Mutants of a minibinder against an HPt domain-containing protein

Start with a histidine. HPt domains are known for carrying phosphoryl groups on a conserved histidine, and on this target that side chain sits on a helix within the surface the binder covers. What should a small protein place around it, and around the oily and charged helical surface nearby? The target is an HPt domain-containing protein from Aureimonas, and the binder is a 77-residue minibinder. Every structure here is computed, and every change in binding is a model's forecast, not a laboratory observation.

Target: MNQRRRVLDRQSGETAEAARPSRARPIDLVHLAGQTLGDRALEREILGLMAIQVEQCSARLGTANDGERRSLAHAIKGAARNIGAFALADRAEVSENHPGDSLATASLLAEMQRTGAFIRTLLG

Starting binder: MRRAAARRRRRGIGYLLVLLYIYNPEYGSERALARIAEIIRDEEEREEFVEYLEEEFRGYPEIERRAERVLRRLRRR

Predicted complex (target, then binder):
Amino acid sequence: MNQRRRVLDRQSGETAEAARPSRARPIDLVHLAGQTLGDRALEREILGLMAIQVEQCSARLGTANDGERRSLAHAIKGAARNIGAFALADRAEVSENHPGDSLATASLLAEMQRTGAFIRTLLG
Amino acid sequence: MRRAAARRRRRGIGYLLVLLYIYNPEYGSERALARIAEIIRDEEEREEFVEYLEEEFRGYPEIERRAERVLRRLRRR
């Protein structure tokens, strides 16, 4: 068992799935429902807008200089927090603080792709 | 307490719409403005929203430049 973080296990036999945070859903749907007060049409609109943002910002990040990367990361962080994509917000915050760090950028891009794929599952 | 939570919720949705406007203007900047006006109906709350955006964008020259027009238009609604 390899744990990079301290996680309280509820099972005595610990599984790799429980110890890998990338398996958590990219968006906290309870948070999102709170934002929309259960308005399903508004939820779909927000998710669609976010999917556009992650796709477009991913393309820009690939060619951005450090200044634009910092700005894109800041914008992504704000959007992610508002919809409940907290892992994405955390990755964006790291990139915002270290815009020249290619590992941070790659981590942010990976989480953006994971979040976009999740949204397509929700909308699909 | 509940009024503060609702205000934060509307601000969050408005923020996402503004980001769409400044990075993807071809996706309907007028629609984004109209949607913000529907969500943040109160003029004083809209002024507070603009101040919030200005604070969030401070220190990010690329965002500040892109946001100049949308912030000006939000103040007139």

The histidine is the target's His74. In the modelled complex, the binder's Tyr60, on a loop, packs on it and hydrogen-bonds to it, and also reaches target Arg70 and Glu96. The binder's first helix runs along a greasier stretch, with Leu17 and Leu20 on target Leu49 and Leu16 on target Ala79. Near one end of that helix, binder Arg9 meets target Gln35; just beyond the other, Asn24 meets target Gln56. This starting design is the first baseline, and each mutant is compared with the baseline of its moment.

1. Does the mutant combining Leu17Ile, Tyr60Leu and Ile63Arg confer improved recognition of the target? No, recognition is predicted to worsen, and by a lot, so the baseline stays. On the first helix, Ile17 keeps only a marginal contact with target Leu49. In the loop, Leu60 loses the hydrogen bonds to target His74 and Glu96 and grazes only Ser71 and His74. On the last helix, residue 63 had packed on target Ser71 and His74; as arginine it sits near target Arg60, another positive charge. That repulsion may contribute, but the three changes came together and none can be blamed alone.

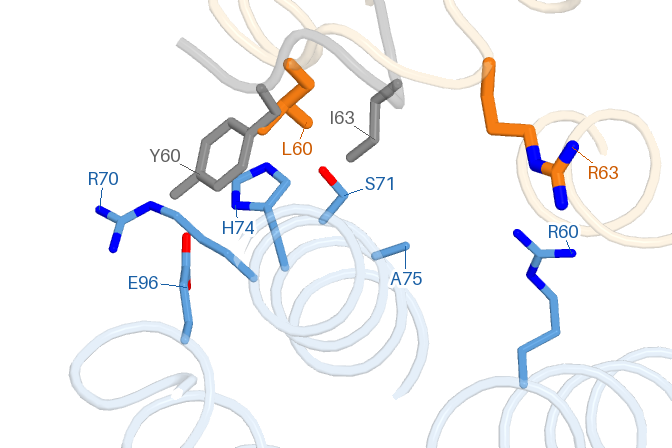
Close-up of Tyr60Leu and Ile63Arg, with the old side chains in gray, the new ones in orange and target residues including Arg60, Ser71, His74 and Glu96 in blue. Here and below, any dashes link polar atoms that lie close in one sampled model; the text goes by what most predictions agree on, which may be fewer bonds.

2. Does Asn24Met compromise binding relative to the baseline? Yes, it is predicted to compromise it severely, and Asn24 stays. This loop residue had packed on target Gln56; the methionine turns to the oily pair Leu49 and Ile52 instead. Elsewhere, Leu17 loses its packing on target Leu49, and the backbone of Tyr23 loses its hydrogen bond to target Arg60. A greasy side chain meeting greasy neighbours sounds favourable, so the contacts alone don't account for so large a drop.

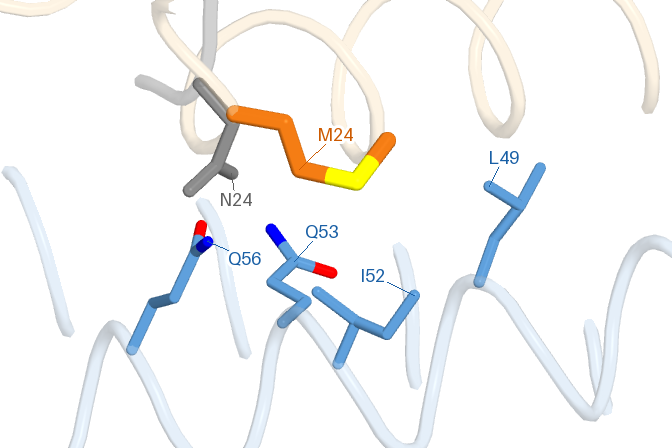
Close-up of Asn24Met with target residues Leu49, Ile52, Gln53 and Gln56.

3. Is the mutant with Gly12Asn, Leu20Tyr and Ile63Arg something I'd regret ordering, binding-wise? Probably; binding is expected to get much worse, and the baseline holds. On the first helix, Asn12 gains a hydrogen bond to target Gln35 and packs on Asn82, where the glycine backbone had hydrogen-bonded. Tyr20 moves from target Leu49 to Ile52. Arg63 now hydrogen-bonds to target Ser71 and packs on His74 and Ala75. So this mutant gains polar contacts and still falls. Perhaps a long charged chain suits position 63 poorly, though the other two changes could equally be responsible.

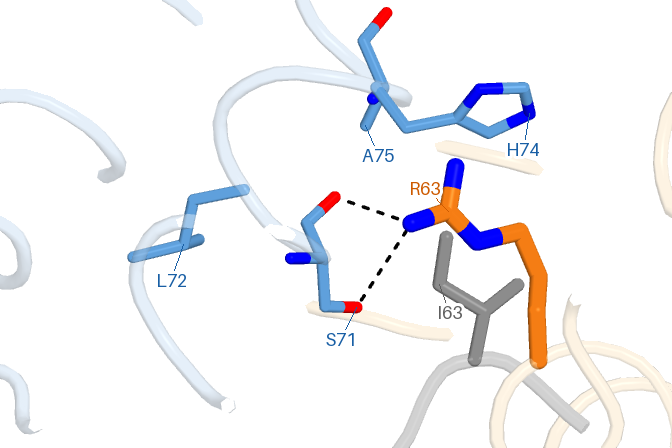
Close-up of Ile63Arg with target residues Ser71, Leu72, His74 and Ala75.

4. I would appreciate it if you could let me know whether the Leu16Tyr, Tyr23Phe and Arg35Gln substitutions, made together, tend to improve or spoil binding to the target. They are predicted to spoil it, by a wide margin, so none is kept. On the first helix, Tyr16 still packs on target Ala79 and adds Met50. Phe23 trades its contacts with target Arg60 for packing on Ala75, keeping Leu72. On the second helix, Gln35 replaces a salt bridge to target Glu45 with a hydrogen bond. One possible reason is that tyrosine is too bulky at position 16, but this mutant cannot separate the three changes.

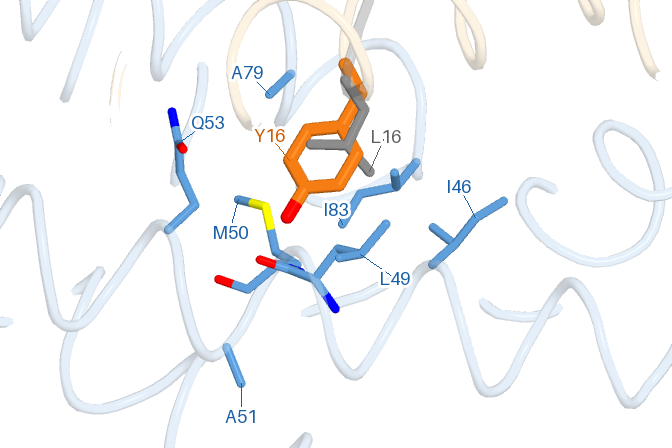
Close-up of Leu16Tyr with target residues including Leu49, Met50, Ala79 and Ile83.

5. Is Leu19Met an upgrade? No, more of a sidegrade by the model's reckoning: binding is predicted to be about the same, and the baseline keeps its leucine. Residue 19, on the first helix, packs on target Ala75 before and after. The mutant's backbone also gains a hydrogen bond to target Gln53, while Leu17 loses its packing on target Leu49. Leucine and methionine are both nonpolar and similar in size, which probably explains why little changes.

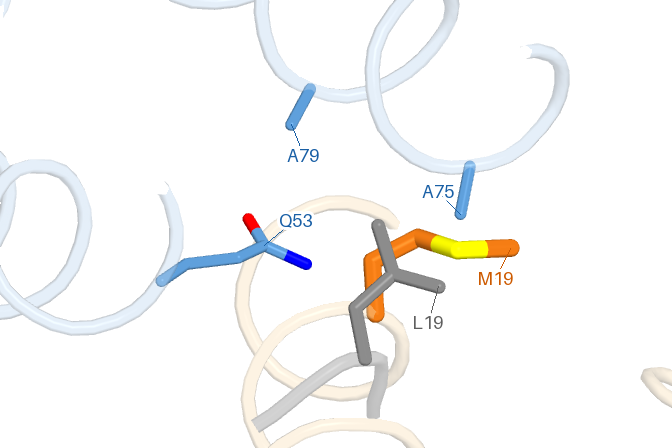
Close-up of Leu19Met with target residues Gln53, Ala75 and Ala79.

6. Does pairing Asn24Asp with Arg35Tyr confer improved recognition of the target? No; recognition is predicted to be roughly unaffected, and neither change is carried forward. In the loop, Asp24 leaves target Gln56 and packs on Leu49. On the second helix, Tyr35 gives up the arginine's salt bridge with target Glu45 but packs on that residue and on Leu42. The ring's packing may make up for the lost charge pairing, though a pair of changes could also hide a gain behind a loss.

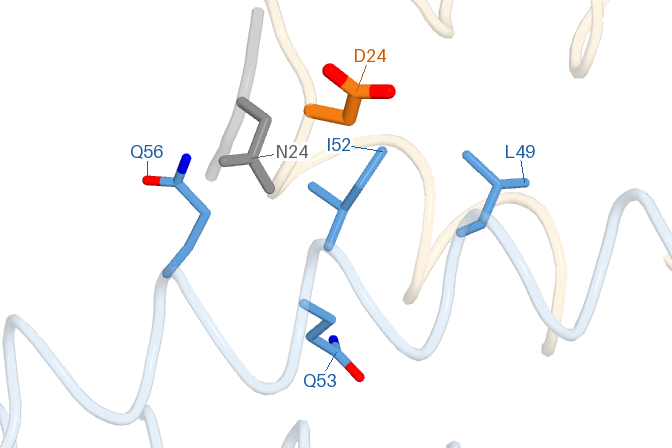
Close-up of Asn24Asp with target residues Leu49, Ile52, Gln53 and Gln56.

7. Does the double change Gly59Ser and Tyr60Asn compromise binding relative to the baseline? Yes, it is predicted to compromise it badly, and the baseline stands. Both residues lie in the loop before the last helix. Gly59 had offered a backbone hydrogen bond to target Arg70; Ser59 has no steady contact. Asn60 packs on and hydrogen-bonds to target Ser71, but it loses Arg70, His74 and Glu96, all of which the tyrosine had touched. Asparagine is small and has no aromatic ring, so it probably cannot cover the same ground, although the serine may share the blame.

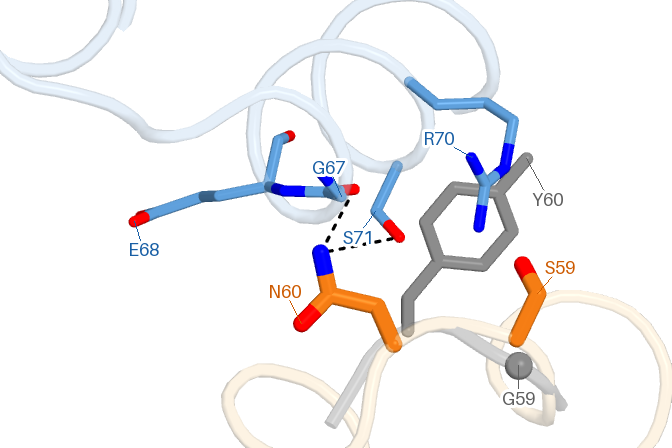
Close-up of Tyr60Asn and Gly59Ser, the old binder laid onto the new pose, with target residues Gly67, Glu68, Arg70 and Ser71.

8. Is the mutant with Met1Pro, Arg8Glu and Leu17Phe something I'd regret ordering, binding-wise? No, it is predicted to improve binding, and all three changes enter the baseline. Residues 1 and 8, at the start of the chain and early in the first helix, have no steady target contact before or after. Residue 17, further along that helix, had packed on target Leu49 alone; Phe17 packs on Leu42, Glu45, Ile46 and Leu49. The larger aromatic side chain likely fills this greasy patch better, though the other two changes could still contribute indirectly.

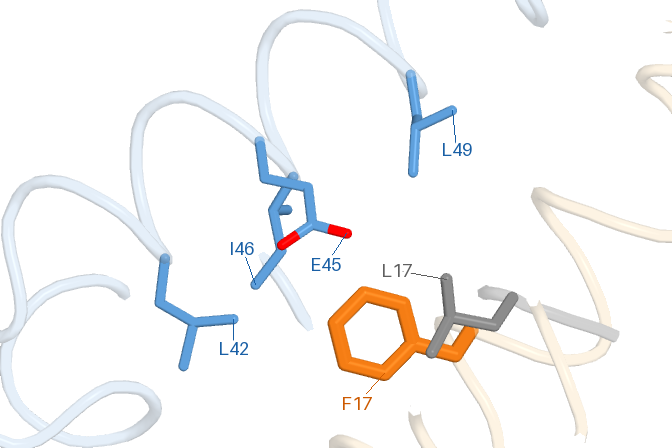
Close-up of Leu17Phe with target residues Leu42, Glu45, Ile46 and Leu49.

9. I would appreciate it if you could let me know whether the Arg9Gln, Leu16Met and Tyr23Phe substitutions, taken together, tend to improve or spoil binding to the target. They seem to do neither: the prediction is about level, and the baseline is unchanged. All three lie on the first helix. Gln9 hydrogen-bonds to the backbone of target Gly34 rather than Gln35, and loses Leu37. Met16 keeps target Ala79 and Ile83, adds Met50 and drops Ile46 and Asn82. Phe23 gives up Gln53 but keeps Leu72 and Ala75, and gains contact with Arg60. Phenylalanine keeps the aromatic ring, which may be why so much of the packing at 23 survives.

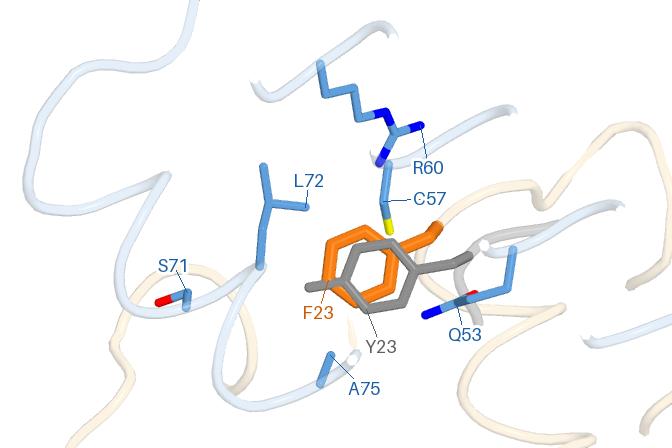
Close-up of Tyr23Phe with target residues including Gln53, Arg60, Leu72 and Ala75.

10. Is Ile63Leu an upgrade? Yes, a predicted upgrade, and since it is the only change, the credit is its own. Leu63 joins the baseline. On the last helix, the isoleucine packs on target Ser71, His74 and Ala75, and the leucine packs on the same three. Nearby, binder Glu56 gains a hydrogen bond to target His74. The two side chains have the same atoms in a different branching, so a better fit is plausible, but the contact list barely shows it.

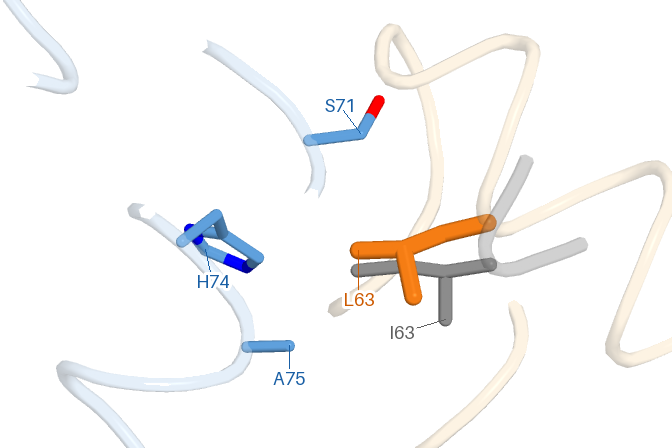
Close-up of Ile63Leu with target residues Ser71, His74 and Ala75.

11. Does the mutant with Leu16Ile and Arg66Tyr confer improved recognition of the target? No, recognition is predicted to worsen, and the baseline stays. On the first helix, Ile16 keeps target Ile83 and picks up Asn82 but loses Ile46 and Ala79. On the last helix, Arg66 had sat close to target Arg60, like charge near like; Tyr66 removes that clash yet makes only a glancing contact. The poorer packing at 16 may be the cost, but the two changes are not separated.

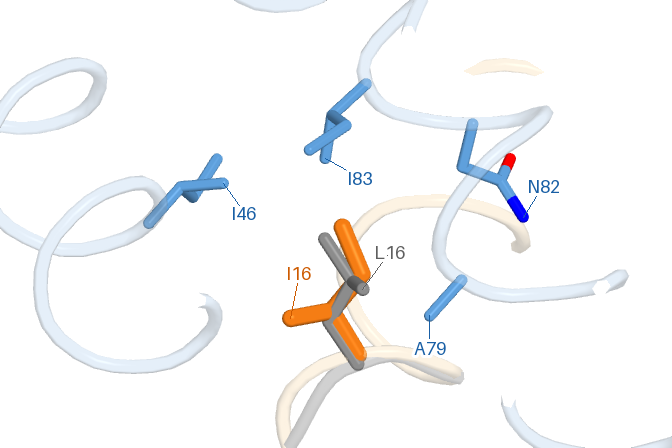
Close-up of Leu16Ile with target residues Ile46, Ala79, Asn82 and Ile83.

12. Does combining Leu20Ala with Glu62Asp compromise binding relative to the baseline? No, it's a predicted improvement, and both changes are carried forward. On the first helix, Ala20 still packs on target Leu49 despite being much smaller. On the last helix, Asp62 stays near target Glu68, an unfavourable pairing of negative charges, but now also packs on Ser71. Phe17 also packs on target Ile46 again. These are modest shifts; they don't clearly explain the gain, or say which change earns it.

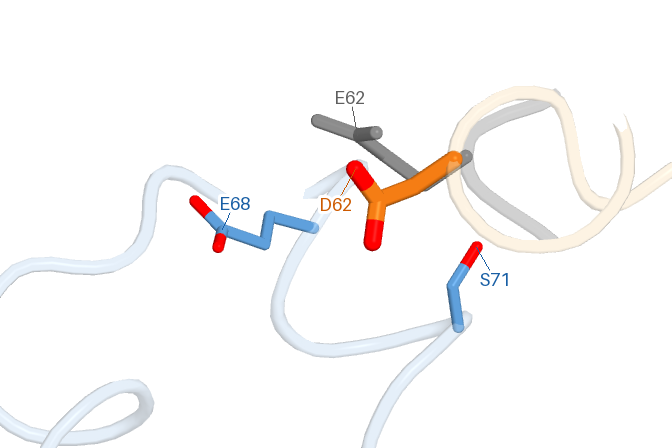
Close-up of Glu62Asp with target residues Glu68 and Ser71.

13. Is the mutant with Arg9Val, Leu16Phe and Arg66Gln something I'd regret ordering, binding-wise? Probably; binding is predicted to get worse, and the baseline is kept. On the first helix, Val9 keeps target Gln35 but loses Leu37. Phe16 adds Leu49 and Met50 while dropping Asn82, so its contacts grow. On the last helix, Gln66 loses the arginine's salt bridge with target Glu68. An uncharged side chain cannot replace that bridge, which may matter here, but three changes moved at once.

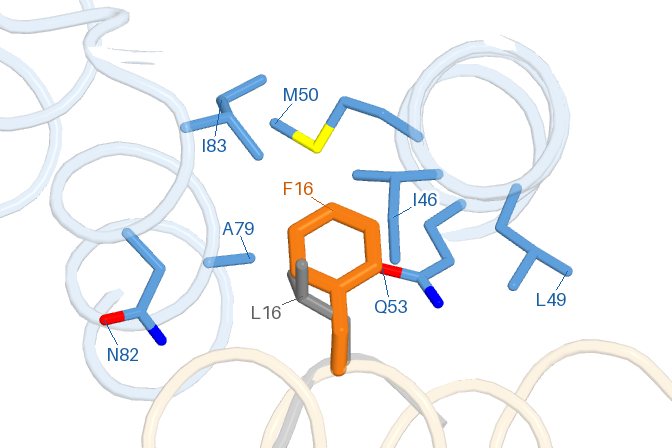
Close-up of Leu16Phe with target residues including Ile46, Leu49, Met50 and Ile83.

14. I would appreciate it if you could let me know whether the Phe17Leu and Gly28Thr substitutions, made together, tend to improve or spoil binding to the target. They are predicted to spoil it, and Phe17 stays. Back as leucine, residue 17 on the first helix touches only target Leu49, losing Leu42, Glu45 and Ile46. Residue 28, in the loop after that helix, has no steady target contact either way, though neighbouring Tyr27 loses its hydrogen bond to target Glu45. The smaller side chain probably leaves the greasy patch less well covered, but the threonine is not cleared.

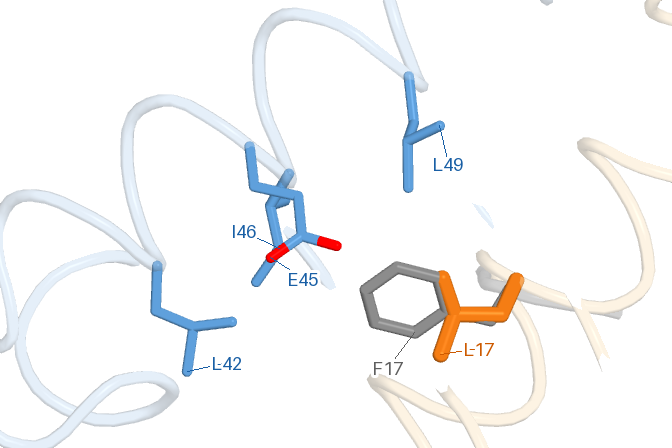
Close-up of Phe17Leu with target residues Leu42, Glu45, Ile46 and Leu49.

15. Is the mutant with Leu19Gln and Leu63Asn an upgrade? No, a predicted downgrade, and the baseline remains. On the first helix, Gln19 hydrogen-bonds to target Gln53 and still packs on Ala75. On the last, Asn63 hydrogen-bonds to the backbone of target Ser71 but gives up His74 and Ala75. Both positions swap oily side chains for polar ones, and the new hydrogen bonds may not repay the lost packing. Which position costs more is open.

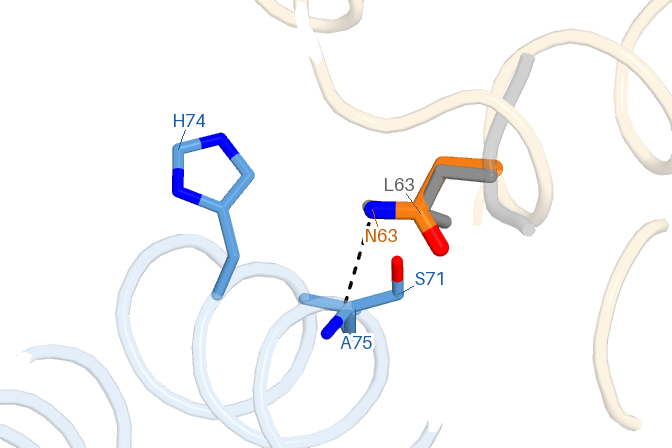
Close-up of Leu63Asn with target residues Ser71, His74 and Ala75.

16. Does the triple mutant of Leu19Glu, Tyr23Gln and Tyr27Ile confer improved recognition of the target? No, recognition is predicted to worsen, so nothing is carried over. On the first helix, Glu19 keeps target Ala75 but drops Gln53. Gln23 hydrogen-bonds to target Arg60 and keeps Gln53 and Cys57, yet loses Leu72. In the loop, Ile27 loses the tyrosine's hydrogen bond to target Glu45 and most of its contact with Leu49. The loss of two aromatic rings may be part of it, but the changes cannot be told apart.

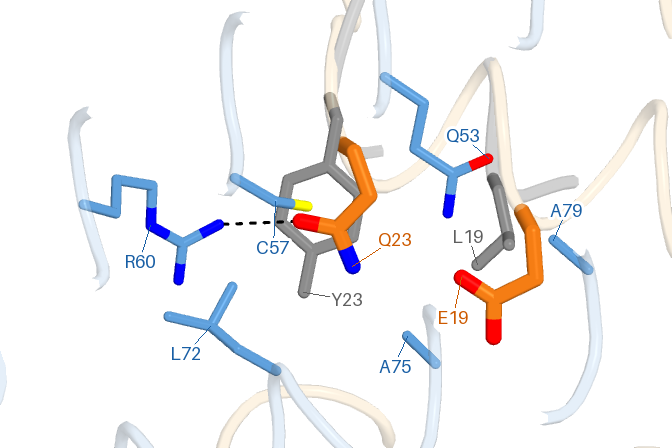
Close-up of Tyr23Gln and Leu19Glu with target residues including Gln53, Arg60, Leu72 and Ala75.

17. Does Gly12Arg with Leu63Gln compromise binding relative to the baseline? Yes, it is predicted to compromise it, and both original residues stay. On the first helix, Arg12 keeps the backbone hydrogen bond to target Asn82, packs on that residue and adds a hydrogen bond to Gln35. On the last helix, Gln63 hydrogen-bonds to the backbone of target Ser71 but loses its packing there and on His74 and Ala75. Polar glutamine is probably a poor stand-in for leucine at this spot, though the arginine could also do harm.

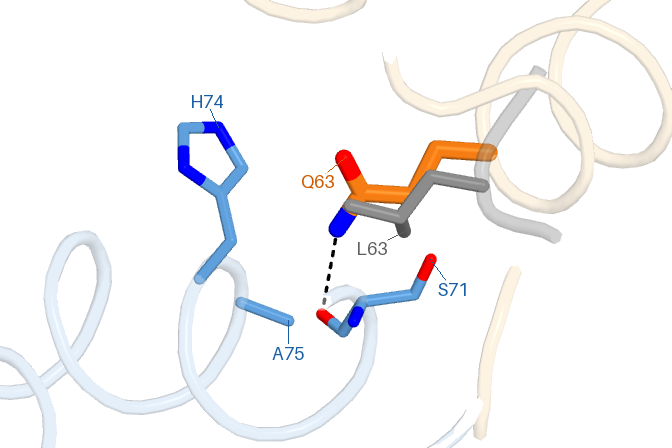
Close-up of Leu63Gln with target residues Ser71, His74 and Ala75.

18. Is Arg9Lys something I'd regret ordering, binding-wise? Not really; binding is predicted to be about the same, and the baseline keeps its arginine. Near the start of the interface on the first helix, Lys9 still packs on target Gln35 and Leu37, and adds packing on Gly34 and a hydrogen bond to its backbone. Against that, the backbone of Gly12 loses its hydrogen bond to target Asn82. Both side chains are long and positively charged, which likely keeps the exchange neutral.

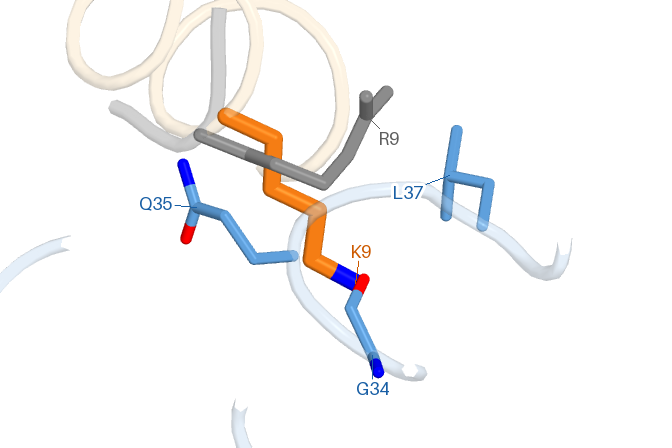
Close-up of Arg9Lys with target residues Gly34, Gln35 and Leu37.

The best design overall is therefore the baseline that includes Leu20Ala and Glu62Asp. It carries six changes from the start: Met1Pro, Arg8Glu, Leu17Phe, Leu20Ala, Glu62Asp and Ile63Leu. It is predicted to bind far better than the starting design.

Final binder: PRRAAARERRRGIGYLFVLAYIYNPEYGSERALARIAEIIRDEEEREEFVEYLEEEFRGYPDLERRAERVLRRLRRR

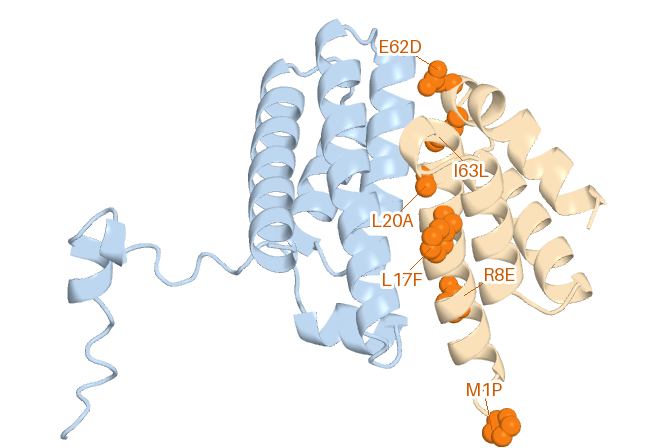
The whole final complex, with the target in pale blue, the binder in pale orange and the side chains that differ from the start as orange spheres.

So what does this target want from a binder? The predictions favor a large aromatic side chain at binder position 17, over target Leu42, Glu45, Ile46 and Leu49; phenylalanine does better there than leucine in both directions, though always with other changes alongside. They favor leucine at 63, against target Ser71, His74 and Ala75. That is the clearest lesson, since Ile63Leu was tried alone, while arginine, asparagine and glutamine all appear in losing mutants.

Around target His74, tyrosine at 60 looks worth keeping: leucine and asparagine both lose contacts there, in mutants that fall far behind. Position 16 seems to want a midsized, flexible, oily side chain. Leucine serves, methionine is tolerated, and tyrosine, isoleucine and phenylalanine all sit in losing combinations. Position 19 accepts leucine or methionine, while its polar replacements come only in mutants that lose. At 20, small alanine sits in a winning pair and bulky tyrosine in a losing trio.

Among the polar positions, 9 takes arginine or lysine equally well, and 24 is best spared methionine, which does serious predicted harm by itself. Glycine at 12 and arginine at 66 are sensible to keep, though the evidence comes only from combined changes. Above all, the predictions warn against trading oily packing for a new hydrogen bond at 63: several mutants gain the bond and still lose ground.